The target, an anti-sigma factor antagonist from Streptomyces: MTARQVGDAIVLALRGDLDLESIAPLAPAVGEAGRTVTGPVVVDLSGVDFADSTTVNVLLRARGELGARLRLAQPSAFVRRLFDVIGLEQALPVYETVEDALAVTGPAG

The starting binder, a 115-residue nanobody (VHH): QLQLVESGGGLVQAGGSMRLSCAASRNLIPYTVGWHRQAPGKQRELVAKIFDDFTKYADSVKGRFTISRDNTKNTVYLQMNSLKVEDTAVYYCAADDLITGPYYWGQGTQVTVSS

Folding the sequences together gives this model.
Amino acid sequence: MTARQVGDAIVLALRGDLDLESIAPLAPAVGEAGRTVTGPVVVDLSGVDFADSTTVNVLLRARGELGARLRLAQPSAFVRRLFDVIGLEQALPVYETVEDALAVTGPAG
Amino acid sequence: QLQLVESGGGLVQAGGSMRLSCAASRNLIPYTVGWHRQAPGKQRELVAKIFDDFTKYADSVKGRFTISRDNTKNTVYLQMNSLKVEDTAVYYCAADDLITGPYYWGQGTQVTVSS
Repeated sequence: MTARQVGDAIVLALRGDLDLESIAPLAPAVGEAGRTVTGPVVVDLSGVDFADSTTVNVLLRARGELGARLRLAQPSAFVRRLFDVIGLEQALPVYETVEDALAVTGPAG
Repeated sequence: QLQLVESGGGLVQAGGSMRLSCAASRNLIPYTVGWHRQAPGKQRELVAKIFDDFTKYADSVKGRFTISRDNTKNTVYLQMNSLKVEDTAVYYCAADDLITGPYYWGQGTQVTVSS
């Protein structure tokens, strides 16, 4: 997992096979990002090869804490299929690119 | 509840092949299904997993083992080729419910590879 600041936003990039161990840094990173900036916290999902319920739970909790400031972007083919199967698109809106997620002004909803 | 039943284990000579089956009591579409194994005195380890058409393998089995699924039979398979003595273990089928989060486990099937 990597983090970078873009203006008043932070982008967190996930990669690889996400399980209980490898997803563990995400919740504290989202919390720190939310305190560090006033803009969106964007999670870049383009590198996610696999995920399980622990990743879904972390993302849902992060959405609960940050609301519309948490933005998900660049879903991999795996992530697209996962969200379609479990029906999460309305609860966790996903932007096609990180640039799209960064360009959104104000709360999405 | 989801029930998983493994079959196909047994004794095989090194260099041989074997196919394991994991039959489920219902549809596996919302699950990531995996094969795990536990050798005597070792921790249980992931061998392979499948979600829809997406697969992942442990490095130790890559190129020798193939995971696949048949959704019409609610069954996941593990084709094991070029078997080695170190592949000897109890093999467990597991399913991760991506919505609710609990893992479901089968009872296990013994695979023994003799030299």

The site combined target loop residues (D17, D49, F50, A51, D52) with helical ones (S53, V56, A77, F78, R81, L82, D84, V85, I86), offering a hydrophobic surface mixed with charged and polar groups. Numbering is sequential along each chain rather than by an antibody scheme, and both chains happen to have a D52. All structures and binding outcomes here are computed predictions, with no measurements behind them.

Judged against the starting design, I99V conferred essentially no change in predicted binding. This CDR3 residue rested against target I86 as either isoleucine or valine, so the extra carbon of isoleucine appeared dispensable. The starting design remained the current lead.

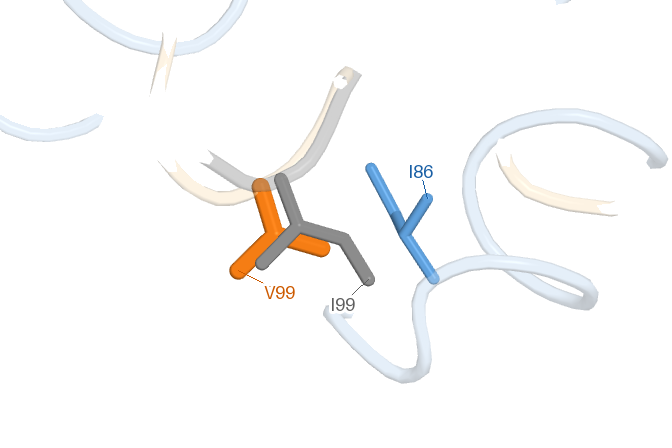
I99V beside target I86, with the old side chain in gray, the new one in orange and the target in blue. The close-ups each come from a single predicted structure, whose polar contacts are dashed; some don't hold up in repeat predictions, and the text doesn't count them.

The next variant carried I29V+G101N, and its predicted affinity decreased relative to the current lead. In CDR1, binder I29 had grazed target V85, whereas the shorter valine made no lasting contact. In CDR3, G101 had brushed target S53, and asparagine made only glancing contact with target S53 and N57. Either substitution could have caused the decline, and neither was kept.

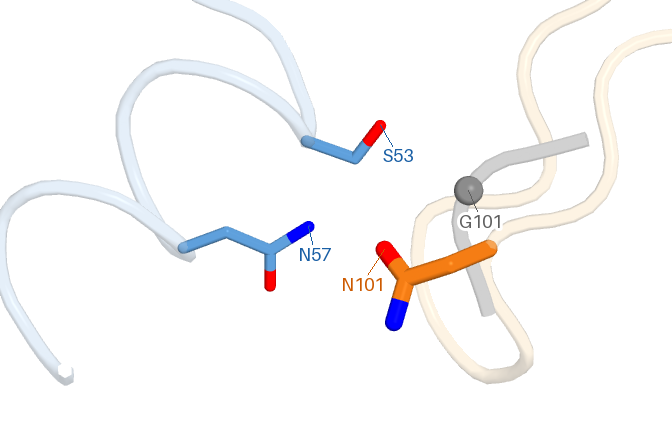
G101N with target S53 and N57.

Consider I29R. Relative to the current lead, the modelled affinity was raised. Arginine settled against target V85, which isoleucine had only skimmed, and elsewhere binder D53 gained a salt bridge to target R81. Arginine has a long aliphatic stem beneath its charged tip, and that reach plausibly let it cover the valine more fully. This variant became the current lead.

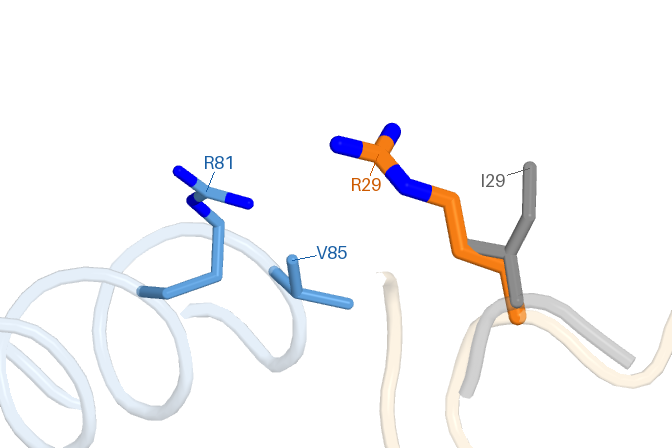
I29R with target R81 and V85.

Judged against the current lead, K49I conferred greatly diminished predicted binding. Binder K49, in CDR2, had formed a salt bridge with target D17 while lying against target F50. With isoleucine, the binder could not be placed reliably on the target. A short, branched hydrocarbon cannot pair with a carboxylate, which may explain the loss, and K49 stayed.

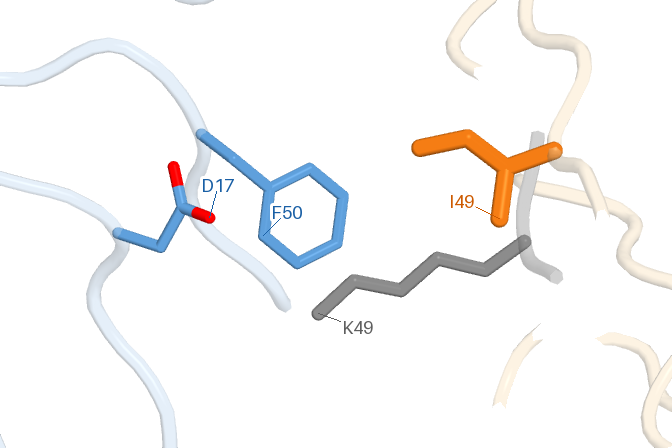
K49I with target D17 and F50.

With T32I+I99V on the binder, computed affinity increased relative to the current lead. Binder T32, in CDR1, had contacted target F50, and isoleucine kept that contact while extending to target D52. Binder V99 still met target I86. Nearby, binder L98 gained contact with target S53, while binder F51 lost contact with target F50.

Since I99V alone had been neutral in the starting design, T32I was the likelier source of the gain, perhaps because it put a larger, wholly nonpolar side chain beside the target's aromatic ring. Both substitutions were carried forward.

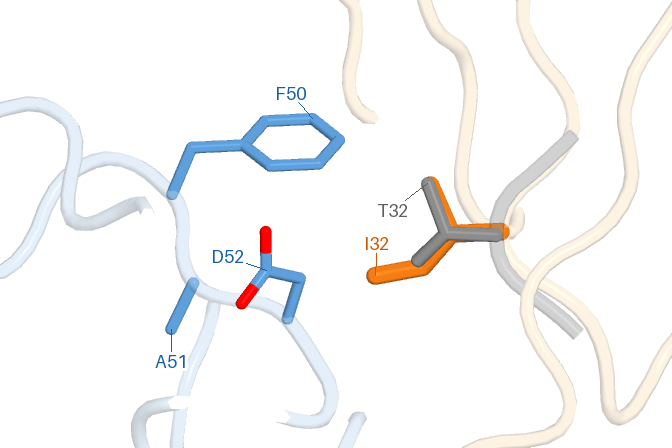
T32I with target F50, A51 and D52.

Take I32L next. Predicted affinity was sharply lowered relative to the current lead. Leucine still met target F50 and D52 and even reached F78, but binder R29 came off target V85, and the salt bridge from binder D53 to target R81 disappeared. Moving the branch point of the side chain may have shifted how the whole binder sat, so that a local gain came with losses further away. I32 was retained.

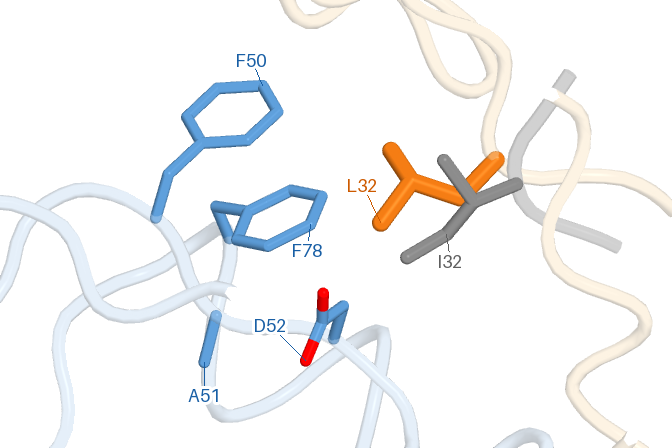
I32L with target F50, A51, D52 and F78.

Against the current lead, I50P+D53G conferred much weaker modelled binding. Binder I50 had only grazed target F50, while binder D53 had paired with target R81. The variant had no dependable bound arrangement. Proline removes a backbone NH and could have distorted CDR2, while glycine removed a charge and added flexibility. Their effects could not be separated, and both were dropped.

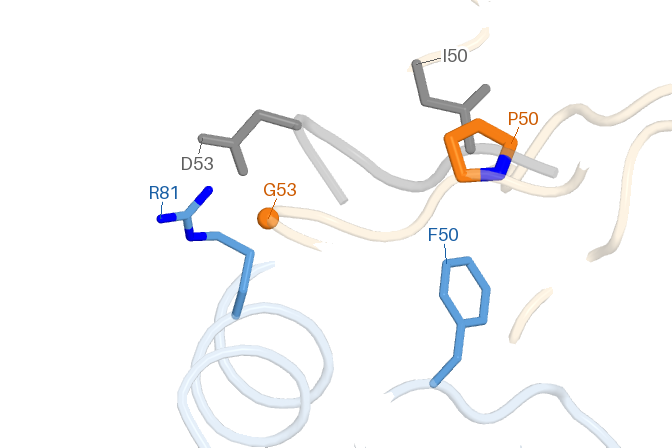
I50P+D53G laid onto the earlier design's pose, with target F50 and R81.

The F51D variant followed, and its predicted affinity decreased steeply relative to the current lead. Binder F51, in CDR2, had nestled among target F78, R81, L82 and V85, and no convincing complex emerged with aspartate there. Although target R81 might look like a partner for an acid, the rest of this patch is hydrophobic. Losing the ring and burying a charge probably cost more than any pairing could return, so the lead kept F51.

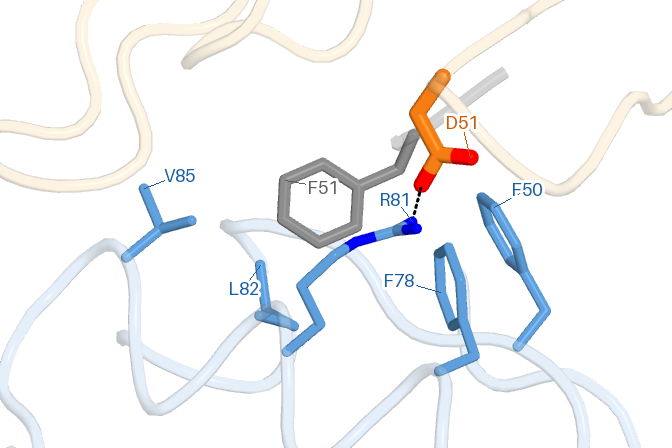
F51D with target F50, F78, R81, L82 and V85.

Consider K56Y. Relative to the current lead, expected affinity was greatly lowered. Binder K56, in CDR2, had lain along target D17 and F50, whereas the tyrosine variant could not be positioned with confidence. A flexible, positive side chain plausibly suited this acidic edge of the site better than a bulky neutral ring. The substitution was discarded.

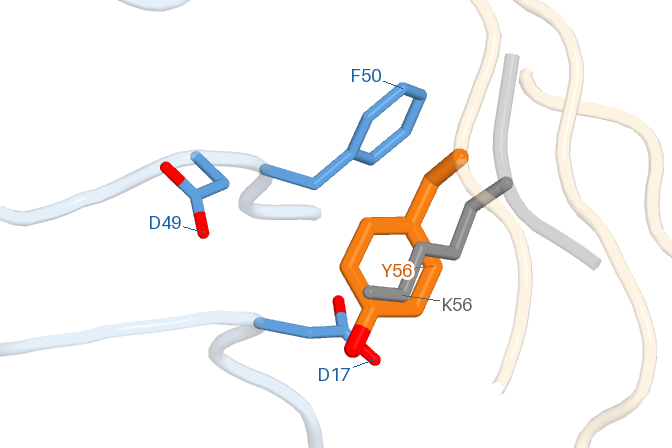
K56Y with target D17, D49 and F50.

Judged against the current lead, P102G conferred improved predicted binding. Neither proline nor glycine at this CDR3 position made a persistent contact with the target, so the contacts did not explain the result. One possibility is that a freer backbone helped the loop present its other residues. P102G joined I29R, T32I and I99V in the current lead.

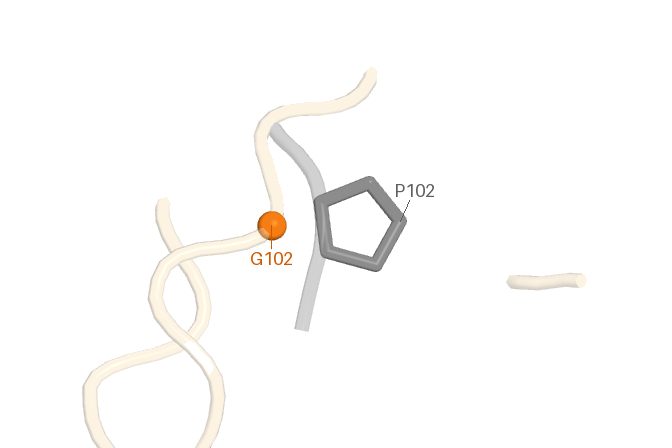
P102G, with no target residue close enough to be drawn.

With F51Y on the binder, modelled affinity fell far below that of the current lead. Phenylalanine had engaged target F78, R81, L82 and V85, but tyrosine held on to F78 alone. Binder R29 also lost target V85, and binder L98 lost target I86. The added hydroxyl was apparently hard to accommodate, which, together with F51D, suggested that this patch disfavored polar groups even on an aromatic ring. F51 stayed.

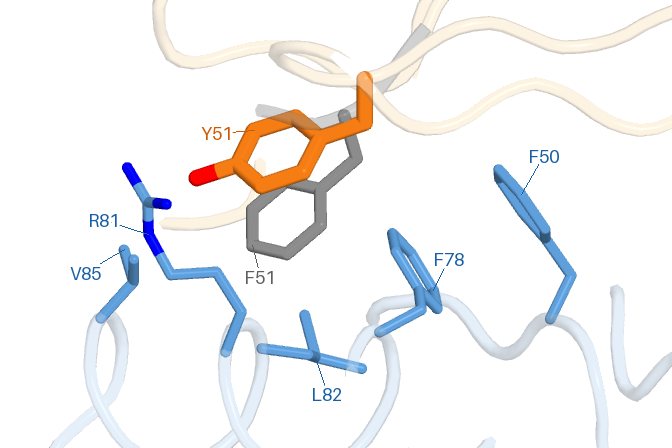
F51Y with target F50, F78, R81, L82 and V85.

Now take V99L. Relative to the current lead, predicted affinity was neither appreciably raised nor lowered. Leucine leaned on target I86 just as valine and isoleucine had, so this contact seemed indifferent to the exact shape of the aliphatic side chain. The lead kept V99.

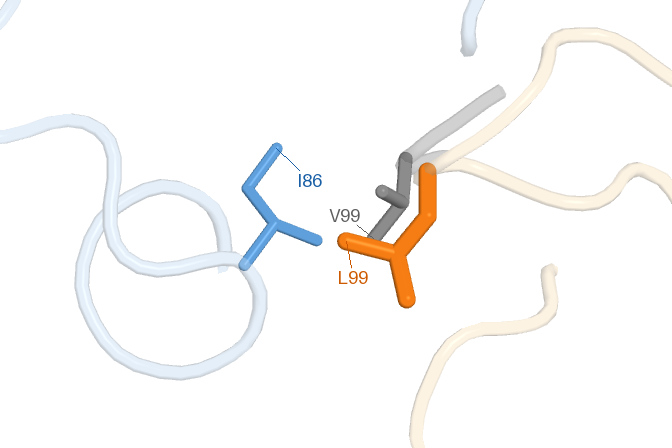
V99L with target I86.

Compared with the current lead, L98I conferred severely diminished computed binding. Binder L98, in CDR3, had spanned from target D52 and S53 across to L82 and I86. Isoleucine kept target L82 and I86 and picked up V85, but let go of D52 and S53. Branching closer to the backbone probably stopped it from bridging the two sides of the site, and it was not adopted.

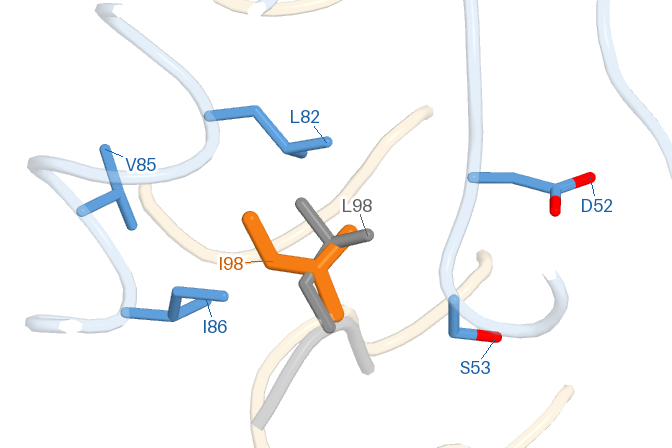
L98I with target D52, S53, L82, V85 and I86.

The next variant carried D96K, and predicted affinity decreased sharply relative to the current lead. Binder D96, in CDR3, had sat close to the like charge of target D52, but it had also nestled against target S53 and hydrogen-bonded to its backbone and side chain.

Lysine formed a salt bridge with target D52 and gave up those S53 interactions. In addition, binder L98 lost target S53 and I86, and binder R29 lost target V85. The hydrogen bonds apparently did more to seat the binder than a complementary charge could, and D96 was kept.

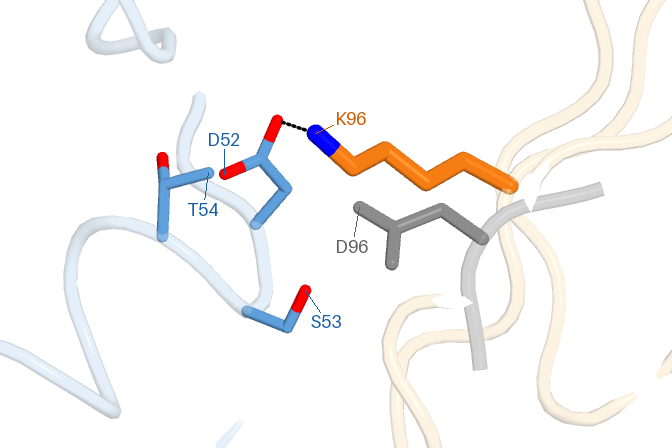
D96K with target D52, S53 and T54.

Consider F54W+L98R. Relative to the current lead, modelled affinity was lowered by a wide margin. Binder F54, in CDR2, had fitted against target F50, A77, F78 and R81, and binder L98 against target D52, S53, L82 and I86. No reliable binding mode was found for the variant. Tryptophan may have been too large, or arginine may have brought a charge onto a hydrophobic surface, but the pair did not reveal which mattered. Neither went forward.

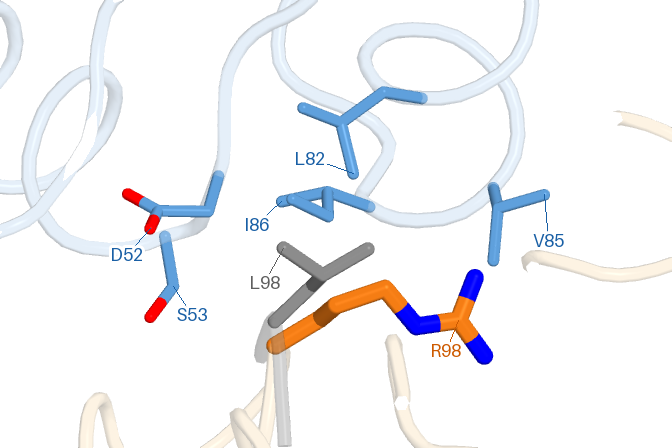
L98R with target D52, S53, L82, V85 and I86.

Judged against the current lead, R29Y conferred diminished predicted binding. Tyrosine still lay against target V85, and it removed the close approach of like charges between binder R29 and target R81. The contacts therefore offered no clear reason for the decline, beyond suggesting that reaching V85 was not the whole of arginine's advantage. R29 remained.

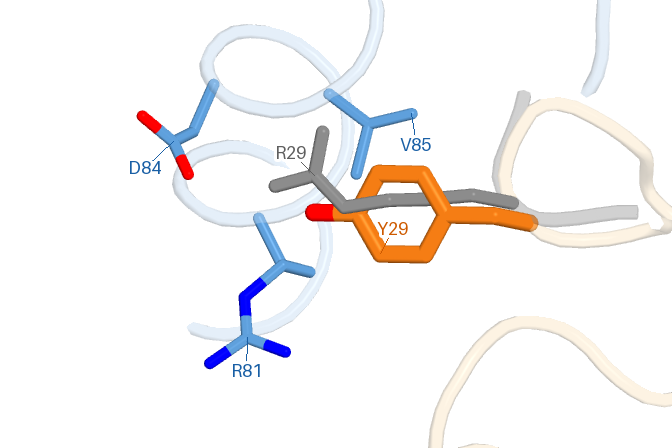
R29Y with target R81, D84 and V85.

With K49M on the binder, computed affinity decreased greatly relative to the current lead. Methionine preserved the contact with target F50 but could not form the salt bridge to target D17. Binder R29 also left target V85, and binder L98 and V99 both left target I86. Because methionine roughly mimics the shape of lysine without its charge, this result and K49I both pointed to the salt bridge as an anchor. K49 was retained.

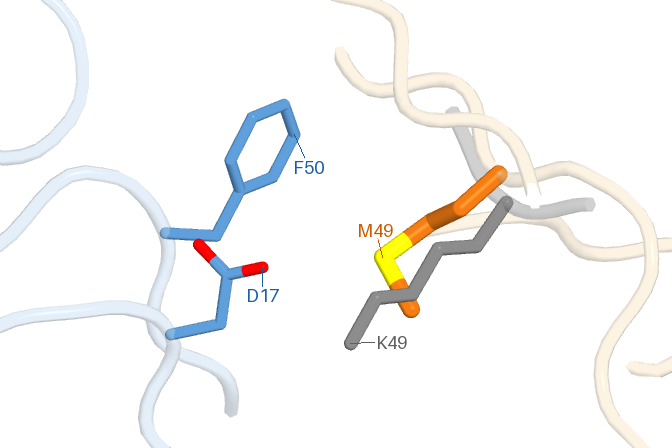
K49M with target D17 and F50.

Take F54Y+L98T. Relative to the current lead, predicted affinity was much lower. The variant gave no trustworthy complex, so its new contacts could not be read. Tyrosine added a hydroxyl to the ring that had faced target F50, A77, F78 and R81, while threonine shortened and made more polar the side chain that had reached target L82 and I86. Either could have been responsible, and the lead was unchanged.

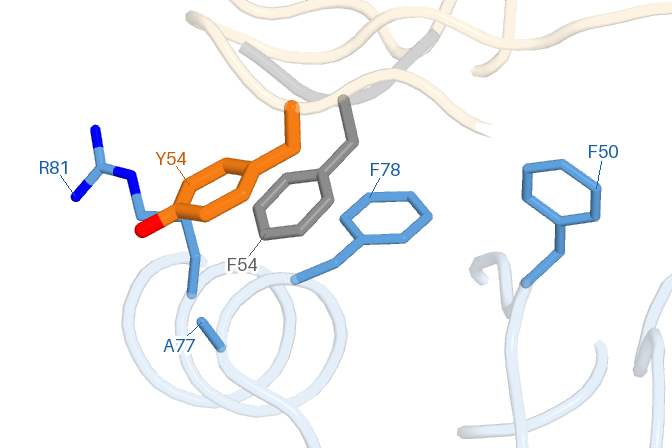
F54Y with target F50, A77, F78 and R81.

The best design overall was I29R+T32I+I99V+P102G. Its predicted binding was far better than that of the starting nanobody, and its interface was modelled with confidence.

Its sequence: QLQLVESGGGLVQAGGSMRLSCAASRNLRPYIVGWHRQAPGKQRELVAKIFDDFTKYADSVKGRFTISRDNTKNTVYLQMNSLKVEDTAVYYCAADDLVTGGYYWGQGTQVTVSS

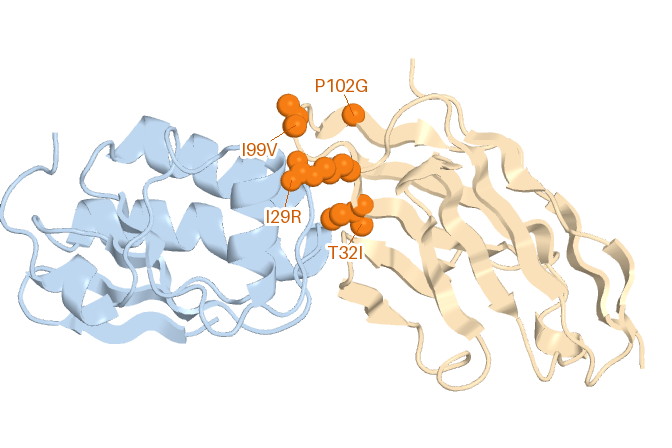
The whole final complex, with the target in pale blue, the binder in pale orange and the side chains that differ from the start as orange spheres.

For this target, the predictions favored a closely fitted hydrophobic core: binder F51 against target F78, R81, L82 and V85, binder I32 against target F50 and D52, and binder L98 spanning from target D52 and S53 to L82 and I86. Binder F54 also sat in that core, although it was never changed alone. Around it, they favored a positive K49 on the binder for target D17 and a hydrogen-bonding D96 for target S53, while binder D52, never varied, paired with target R81. Arginine did best of the residues tried at binder position 29, glycine was preferred to proline at 102, and position 99 accepted isoleucine, valine or leucine.

The predictions argued against polar groups at binder position 51, removing the charge at 49, tyrosine at 56, and trading the hydrogen bonds of D96 for a salt bridge. They also argued against treating leucine and isoleucine as interchangeable at binder positions 32 and 98, where side-chain shape appeared to matter as well as hydrophobicity.